Reading a minibinder's interface with a flavodoxin-like domain

A phenylalanine projects from one helix of the target, a flavodoxin-like domain-containing protein from a Clostridiales bacterium, and a 78-residue helical minibinder gathers around it. The structures and binding outcomes described here are all computed by a model, and none is measured.

Target sequence: MKVIIVYYTFGGETRKEAKRLAAELGVGTTLYEVREKKERSVLGSLFKGCYQAMRRKSSDIRTVSVNLGDYDRIIIGAPIWAEHPAPAFNAIVDHLPAGKEVELYFCSGSSGSETSKQGTIEMIEKKGCKVVSYRDVLTGKGLVKEKRTF

Starting binder: DKFLIRIFLTLYDTYPKFGDKFAVKALKKLAKKTGYTPEELKKIFYKELVKKYDVNSEEYKDLVEFLDKIVELVKKEQ

The two are predicted to dock like this:
Amino acid sequence: MKVIIVYYTFGGETRKEAKRLAAELGVGTTLYEVREKKERSVLGSLFKGCYQAMRRKSSDIRTVSVNLGDYDRIIIGAPIWAEHPAPAFNAIVDHLPAGKEVELYFCSGSSGSETSKQGTIEMIEKKGCKVVSYRDVLTGKGLVKEKRTF
Amino acid sequence: DKFLIRIFLTLYDTYPKFGDKFAVKALKKLAKKTGYTPEELKKIFYKELVKKYDVNSEEYKDLVEFLDKIVELVKKEQ
Repeated sequence: MKVIIVYYTFGGETRKEAKRLAAELGVGTTLYEVREKKERSVLGSLFKGCYQAMRRKSSDIRTVSVNLGDYDRIIIGAPIWAEHPAPAFNAIVDHLPAGKEVELYFCSGSSGSETSKQGTIEMIEKKGCKVVSYRDVLTGKGLVKEKRTF
Repeated sequence: DKFLIRIFLTLYDTYPKFGDKFAVKALKKLAKKTGYTPEELKKIFYKELVKKYDVNSEEYKDLVEFLDKIVELVKKEQ
């Protein structure tokens, strides 16, 4: 069984969760960090990034050197901006092959992703995939909490 | 105003990582972009927070505390 955790991170929290999960899953888990071609400033993420996230726009990402079709389990992680996954998440979804089961986790301080959850699931279903796990990882006040939908 | 409150919530989510100076810069930029004063933004955010959160919740209290702090810091800088 080949497992990949593919994620975008801006402040490091999504990477931290990816590393924690990879350690839990053990040997043979691939970690792949997606990066945008142009690095965002913090203010840029707050304004332009939030607008793009709310509009479900895909950001321009660097070449993805892995083929997601090679993996039996695909776990996707991203931060939440303006109650929506960051734009790089949408770019990751654009790379999904059909016929895959997808597991999701989203990092935020406290806001979570409830408002956008159904739309995000629908995006993945339109790619011919099925969301089989959905978590909000809440890192506010220095405490990490998990809110699992399924 | 949904965009404004969502920017504020995102700012709250990120400020522990990037600090008070970042939050002050962000609020100043928002004031400039909207034409509102920091005090006017504070009133708008209170109104939106009451719609979204139980005023007795810890989440609401934390958000208001953050808002009050950052608005006061903006006022002290100029």

That phenylalanine is the target's Phe47, part of a greasy patch with Val42, Leu43 and Leu46. Nearby target loops offer Trp81, the acidic Glu83 and a polar stretch from Gly109 to Ser111. Every change is made in the binder, and each mutant is compared with the reference, the best design so far.

1. The binder's Leu30, in helix 2, rests on the target's Phe47. What does L30M do? Prediction: binding is essentially unchanged, and the starting design remains the reference. Methionine keeps the contact, suggesting that either greasy side chain can serve.

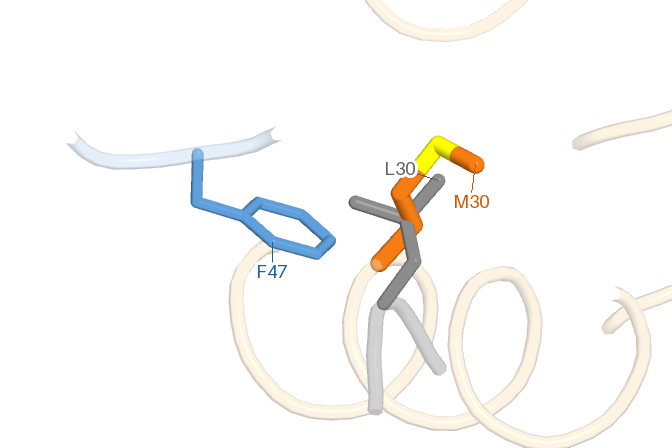
L30M beside the target's Phe47, with the old side chain gray, the new one orange and target residues blue. Throughout, dashed lines are the polar contacts of just the one model drawn; a bond that most other predictions lack is treated as absent in the text.

2. The binder's Arg6 lies against the target's Met54 and Ala82 and forms a salt bridge with Glu83. Binder Ala26 grazes the greasy patch, and Lys29 leans on target Phe47. How do R6H, A26L and K29A fare together? Prediction: binding is far weaker, and the mutant is dropped. The model cannot place it reliably. Histidine lacks arginine's reach and dependable charge, though any of the changes could be responsible.

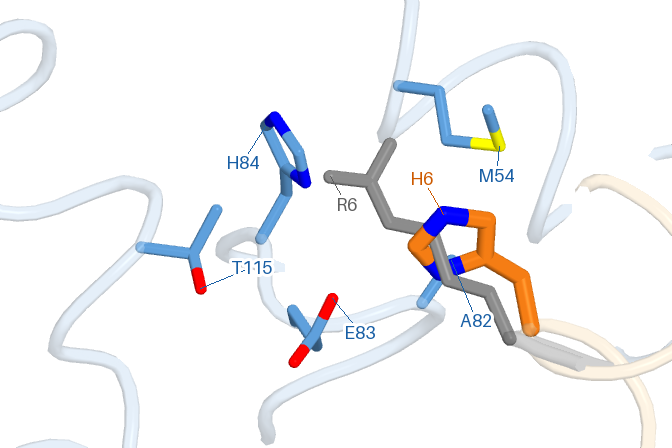
R6H near the target's Met54, Ala82 and Glu83.

3. Binder Leu11 touches target Leu46, binder Ala26 sits just off it, and binder Asp62 pairs with target Lys141. What follows from L11F, A26I and D62V? Prediction: weaker binding, so the reference stays. Ile26 reaches the target's Leu46, but Phe11 only brushes it and the salt bridge disappears. Binder Asp13 also loses its hydrogen bond to target Ser111, and Lys29 leaves Phe47. These losses may outweigh the new packing.

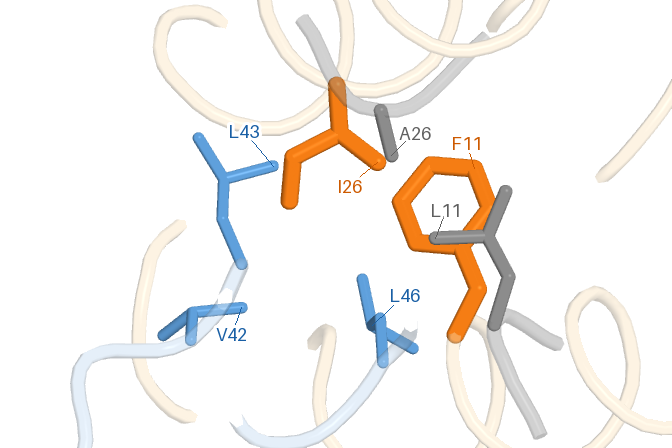
A26I and L11F by the target's Val42, Leu43 and Leu46.

4. The binder's Phe18 covers target Val42, while its Leu30 meets target Phe47. What happens with F18Q and L30Y? Prediction: much weaker binding, with no dependable placement, and neither change is kept. A polar amide may cover valine poorly, or tyrosine may crowd its neighbors.

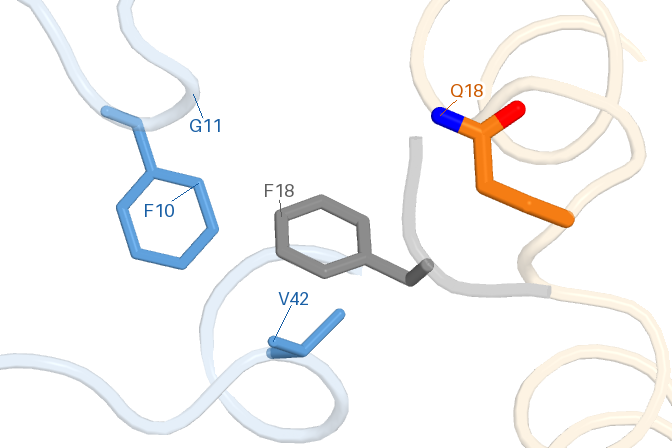
F18Q, overlaid on the reference pose, near the target's Phe10, Gly11 and Val42.

5. Binder Phe3 lies on the target's Tyr51 and Met54, and binder Phe18 on Val42. Binder Asp13 hydrogen-bonds to the target's Gly109 and Ser110 backbone and to the Ser110 and Ser111 side chains. Where do F3I, D13Y and F18M lead? Prediction: binding weakens sharply, and the reference stands. No trustworthy complex emerges. A small carboxylate suits a loop rich in hydrogen-bond donors, so tyrosine is a plausible culprit, but two aromatic rings are lost as well.

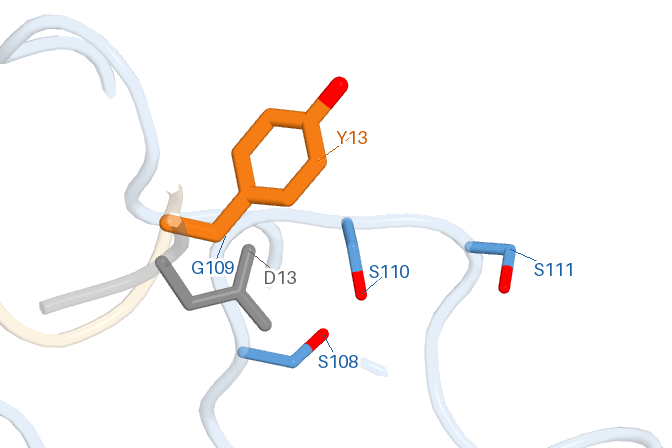
D13Y at the target loop from Ser108 to Ser111.

6. Binder Phe3, on target Tyr51 and Met54, and binder Phe18, on target Val42, each gain a hydroxyl. What is the effect of F3Y and F18Y? Prediction: binding is stronger, and this mutant becomes the reference. Both rings keep their packing, and Tyr3 adds a hydrogen bond to the backbone of target Phe47. That bond may help, although the two changes are not tested separately.

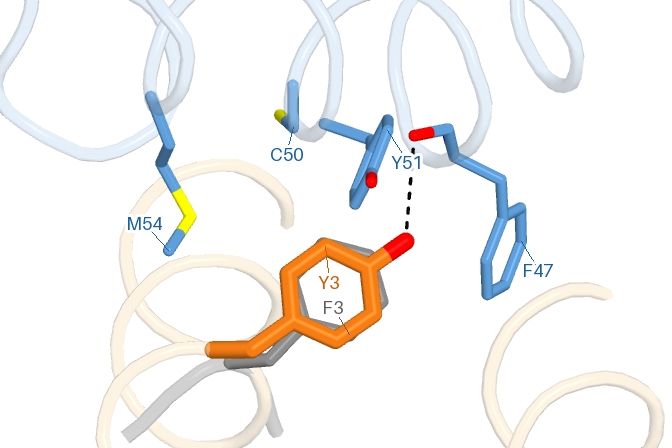
F3Y among the target's Phe47, Cys50, Tyr51 and Met54.

7. Binder Lys29 leans on target Phe47, and binder Lys52, in helix 3, forms a salt bridge with target Glu83. What comes of K29Q and K52F? Prediction: a large fall in binding, so both are discarded. Gln29 still touches the target's Phe47, while Phe52 finds Phe150 in place of the salt bridge. Binder Arg6 stops packing against target Glu83, and Thr10 against Trp81. The new aromatic contact probably cannot make up for the disruption around Glu83.

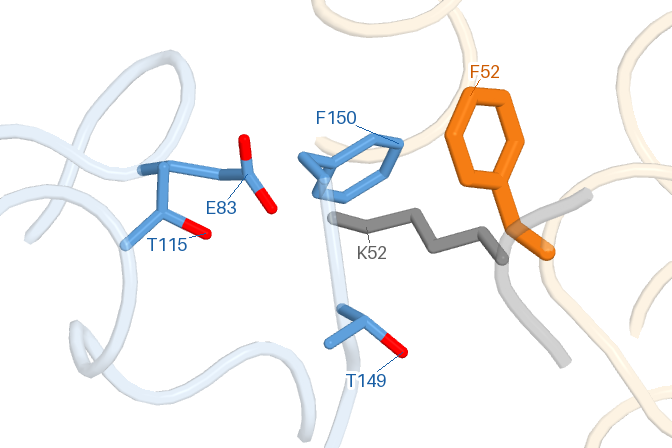
K52F near the target's Glu83, Thr149 and Phe150.

8. Binder Ile7 sits on the target's Leu46 and Phe47, Tyr12 skims Ser110 and Lys141, and Phe22 spans Val42 and Leu43. How does binding respond to I7M, Y12L and F22I? Prediction: it is weaker, and the reference holds. Met7 trades the target's Leu46 for Cys50, Leu12 has no lasting contact, and Ile22 misses Leu43. Binder Asp13 and Tyr53 gain hydrogen bonds to the serine loop, but Tyr3 loses its own, and Arg6 and Lys25 lose packing. Thinner coverage of the greasy patch may be the cost.

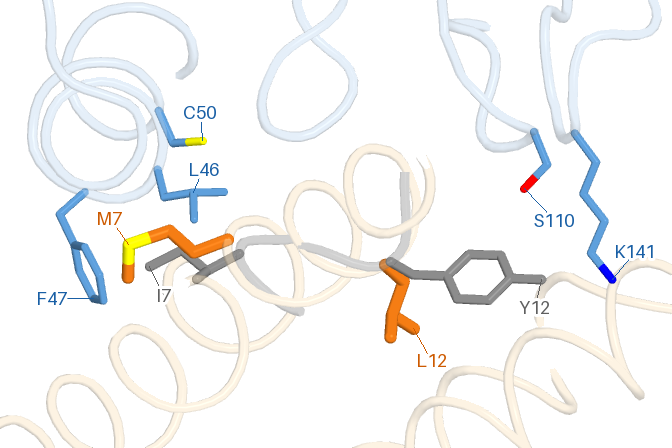
I7M and Y12L with the target's Leu46, Phe47, Cys50, Ser110 and Lys141.

9. Binder Arg6 pairs with target Glu83, and binder Ala26 lies at the edge of the greasy patch. What about R6L with A26E? Prediction: binding drops steeply, the pose is uncertain, and the mutant is set aside. Leucine cannot form the salt bridge, and glutamate brings charge near nonpolar surface, so either could do harm.

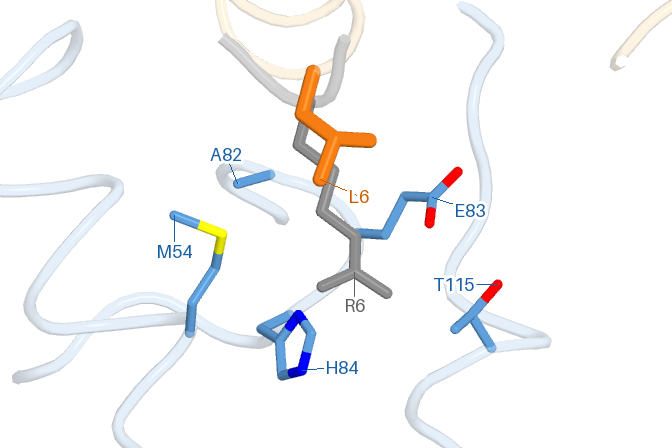
R6L near the target's Met54, Ala82 and Glu83.

10. Binder Tyr18 covers target Val42, Ala26 hardly reaches the patch, and Lys29 meets target Phe47. What do Y18R, A26V and K29M bring? Prediction: weaker binding, and nothing is carried forward. Arg18 still touches the target's Val42, Val26 reaches Leu46, and Met29 adds Leu43. Binder Lys17 gains a salt bridge to target Glu13 and Phe22 gains Leu46, while Lys25 leaves Leu43. With so much gained, the contacts do not explain the result.

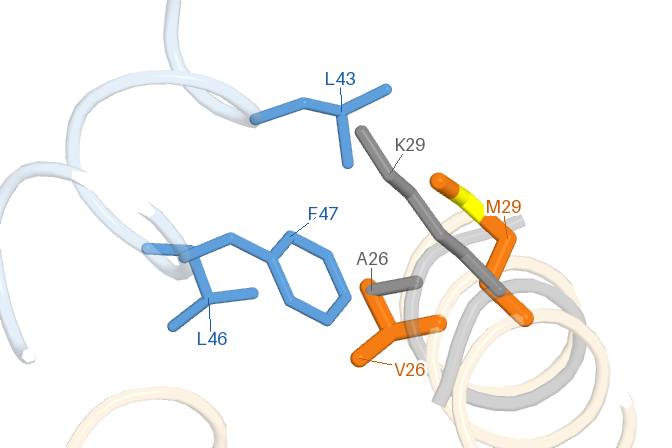
A26V and K29M facing the target's Leu43, Leu46 and Phe47.

11. The binder's Arg6 and Lys52 both form salt bridges with target Glu83. What results from R6E and K52T? Prediction: binding is far weaker, and the reference is retained. The model settles on no convincing arrangement. Both positive partners are gone and a negative charge is introduced, which probably repels Glu83.

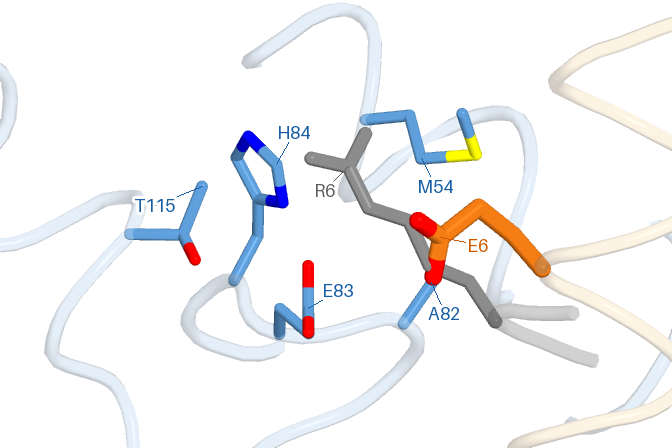
R6E near the target's Glu83 and His84.

12. Binder Thr10 nestles among the target's Leu46, Cys50 and Trp81 and hydrogen-bonds to the Ala82 backbone. Binder Lys17 bonds to the backbone of target Gly11. How do T10W and K17L turn out? Prediction: much weaker binding, without a reliable pose, so neither stays. Tryptophan is probably too large for threonine's niche, and leucine's side chain cannot donate a hydrogen bond.

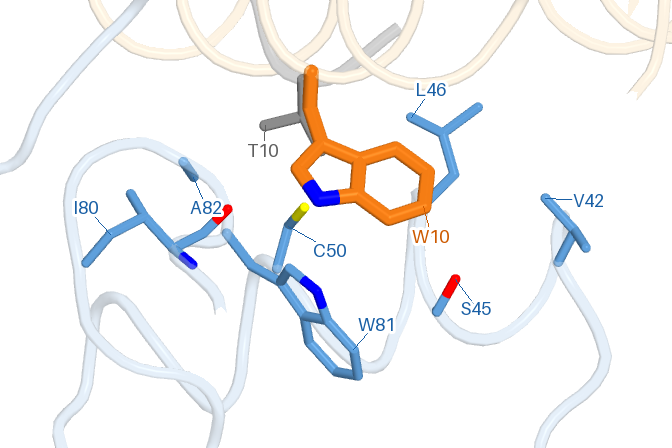
T10W amid the target's Leu46, Cys50, Trp81 and Ala82.

13. Binder Leu9 just reaches target Glu83, Tyr18 covers Val42, and Leu30 rests on Phe47. What do L9Q, Y18A and L30H do? Prediction: binding suffers greatly, and the mutant is abandoned. Its position on the target is unresolved. Stripping away a ring and making position 30 more polar could both undermine packing on the greasy patch.

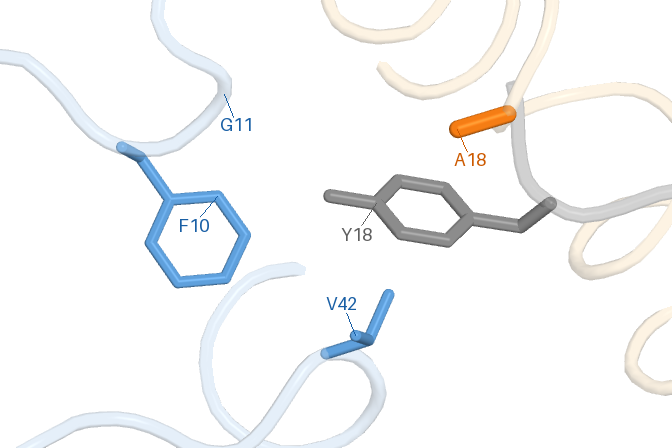
Y18A near the target's Phe10, Gly11 and Val42.

14. Binder Leu9 grazes target Glu83, Lys29 leans on target Phe47, and Glu59, in helix 4, has no lasting partner. What is the outcome of L9V, K29R and E59I? Prediction: stronger binding, and all three enter the reference. Arg29 stays on the target's Phe47, Val9 and Ile59 lightly touch the serine loop, and binder Asp13 now packs on Ser110. However, Tyr3 loses its hydrogen bond and Thr10 its contact with target Trp81. Arginine's flat, charged tip may suit the aromatic ring, but the contacts single out no cause.

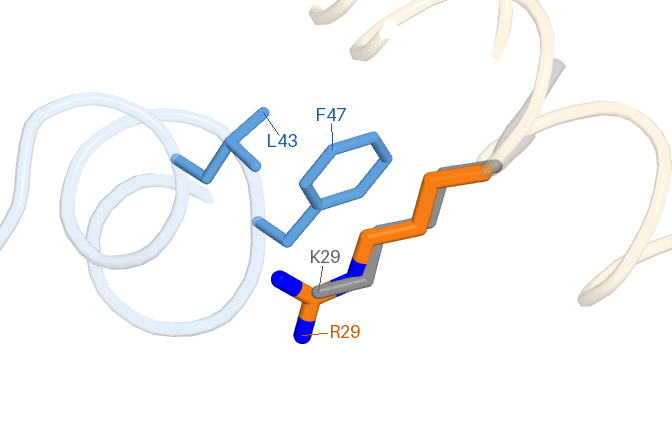
K29R beside the target's Leu43 and Phe47.

15. The binder's Thr14, in helix 1, makes only glancing contact with target Val42. What does T14F do? Prediction: binding strengthens, and the mutant is the new reference. The ring packs against the target's Val42, Ser45, Leu46 and Trp81, while binder Tyr12 settles onto Ser110. This lone change earns the credit, probably by filling a largely nonpolar hollow that threonine left open.

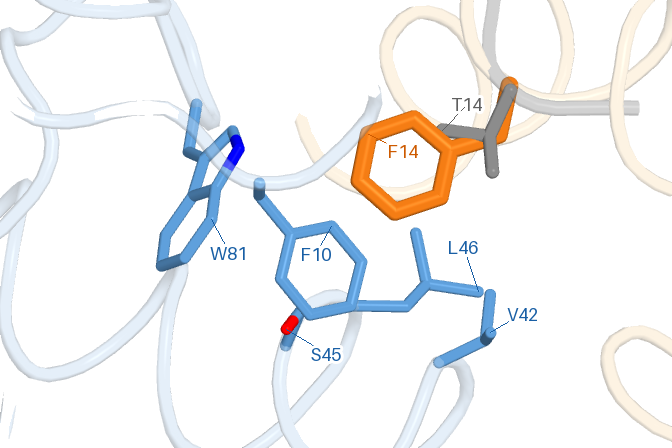
T14F among the target's Phe10, Val42, Ser45, Leu46 and Trp81.

16. Binder Val9 skims the target's Ser110 and Ser111, and binder Leu11 touches Leu46. What happens with V9L and L11M? Prediction: binding is about level, so the reference is kept. Met11 holds the target's Leu46, and Leu9 brushes Glu83. Binder Tyr18 gains packing on target Phe10 as Asp13 loses it on Ser110. Both positions seem to tolerate these conservative swaps.

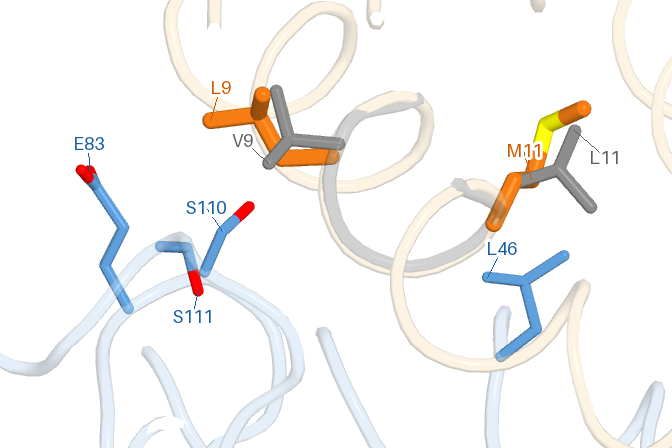
L11M and V9L with the target's Leu46, Glu83, Ser110 and Ser111.

The best design is mutant 15, carrying F3Y, L9V, T14F, F18Y, K29R and E59I. Its predicted binding is far stronger than the starting design's, and its interface is modelled with confidence.

Final binder: DKYLIRIFVTLYDFYPKYGDKFAVKALKRLAKKTGYTPEELKKIFYKELVKKYDVNSEIYKDLVEFLDKIVELVKKEQ

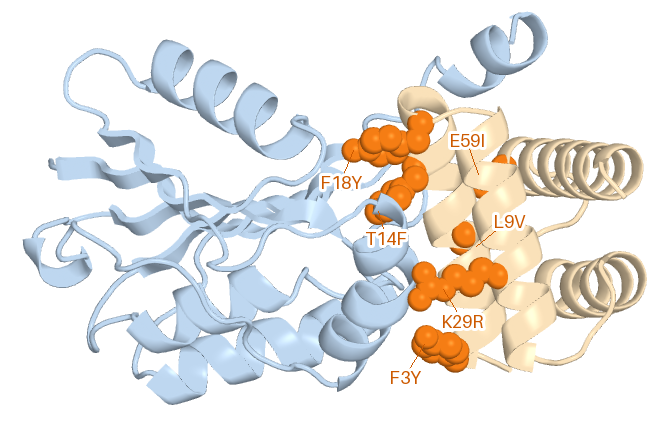
The final complex, with the target pale blue, the binder pale orange and the side chains that differ from the start as orange spheres.

The predictions favor a binder that covers the target's greasy helix, most clearly with phenylalanine at binder position 14, between target Val42, Leu46 and Trp81. Around it they favor aromatic rings at binder positions 3, 18 and 22, aliphatic side chains at 7, 11 and 30, and arginine at 29 against target Phe47. On the polar side, they favor keeping binder Arg6 and Lys52 for target Glu83, Asp13 for the serine loop, and Thr10 and Lys17 for backbone hydrogen bonds.

They disfavor removing the positive charges near target Glu83, putting bulky rings at binder positions 10 or 13, giving up the ring at 18, and enlarging Ala26. Those warnings come from mutants with several changes, so each is less certain than the predicted gain from Phe14.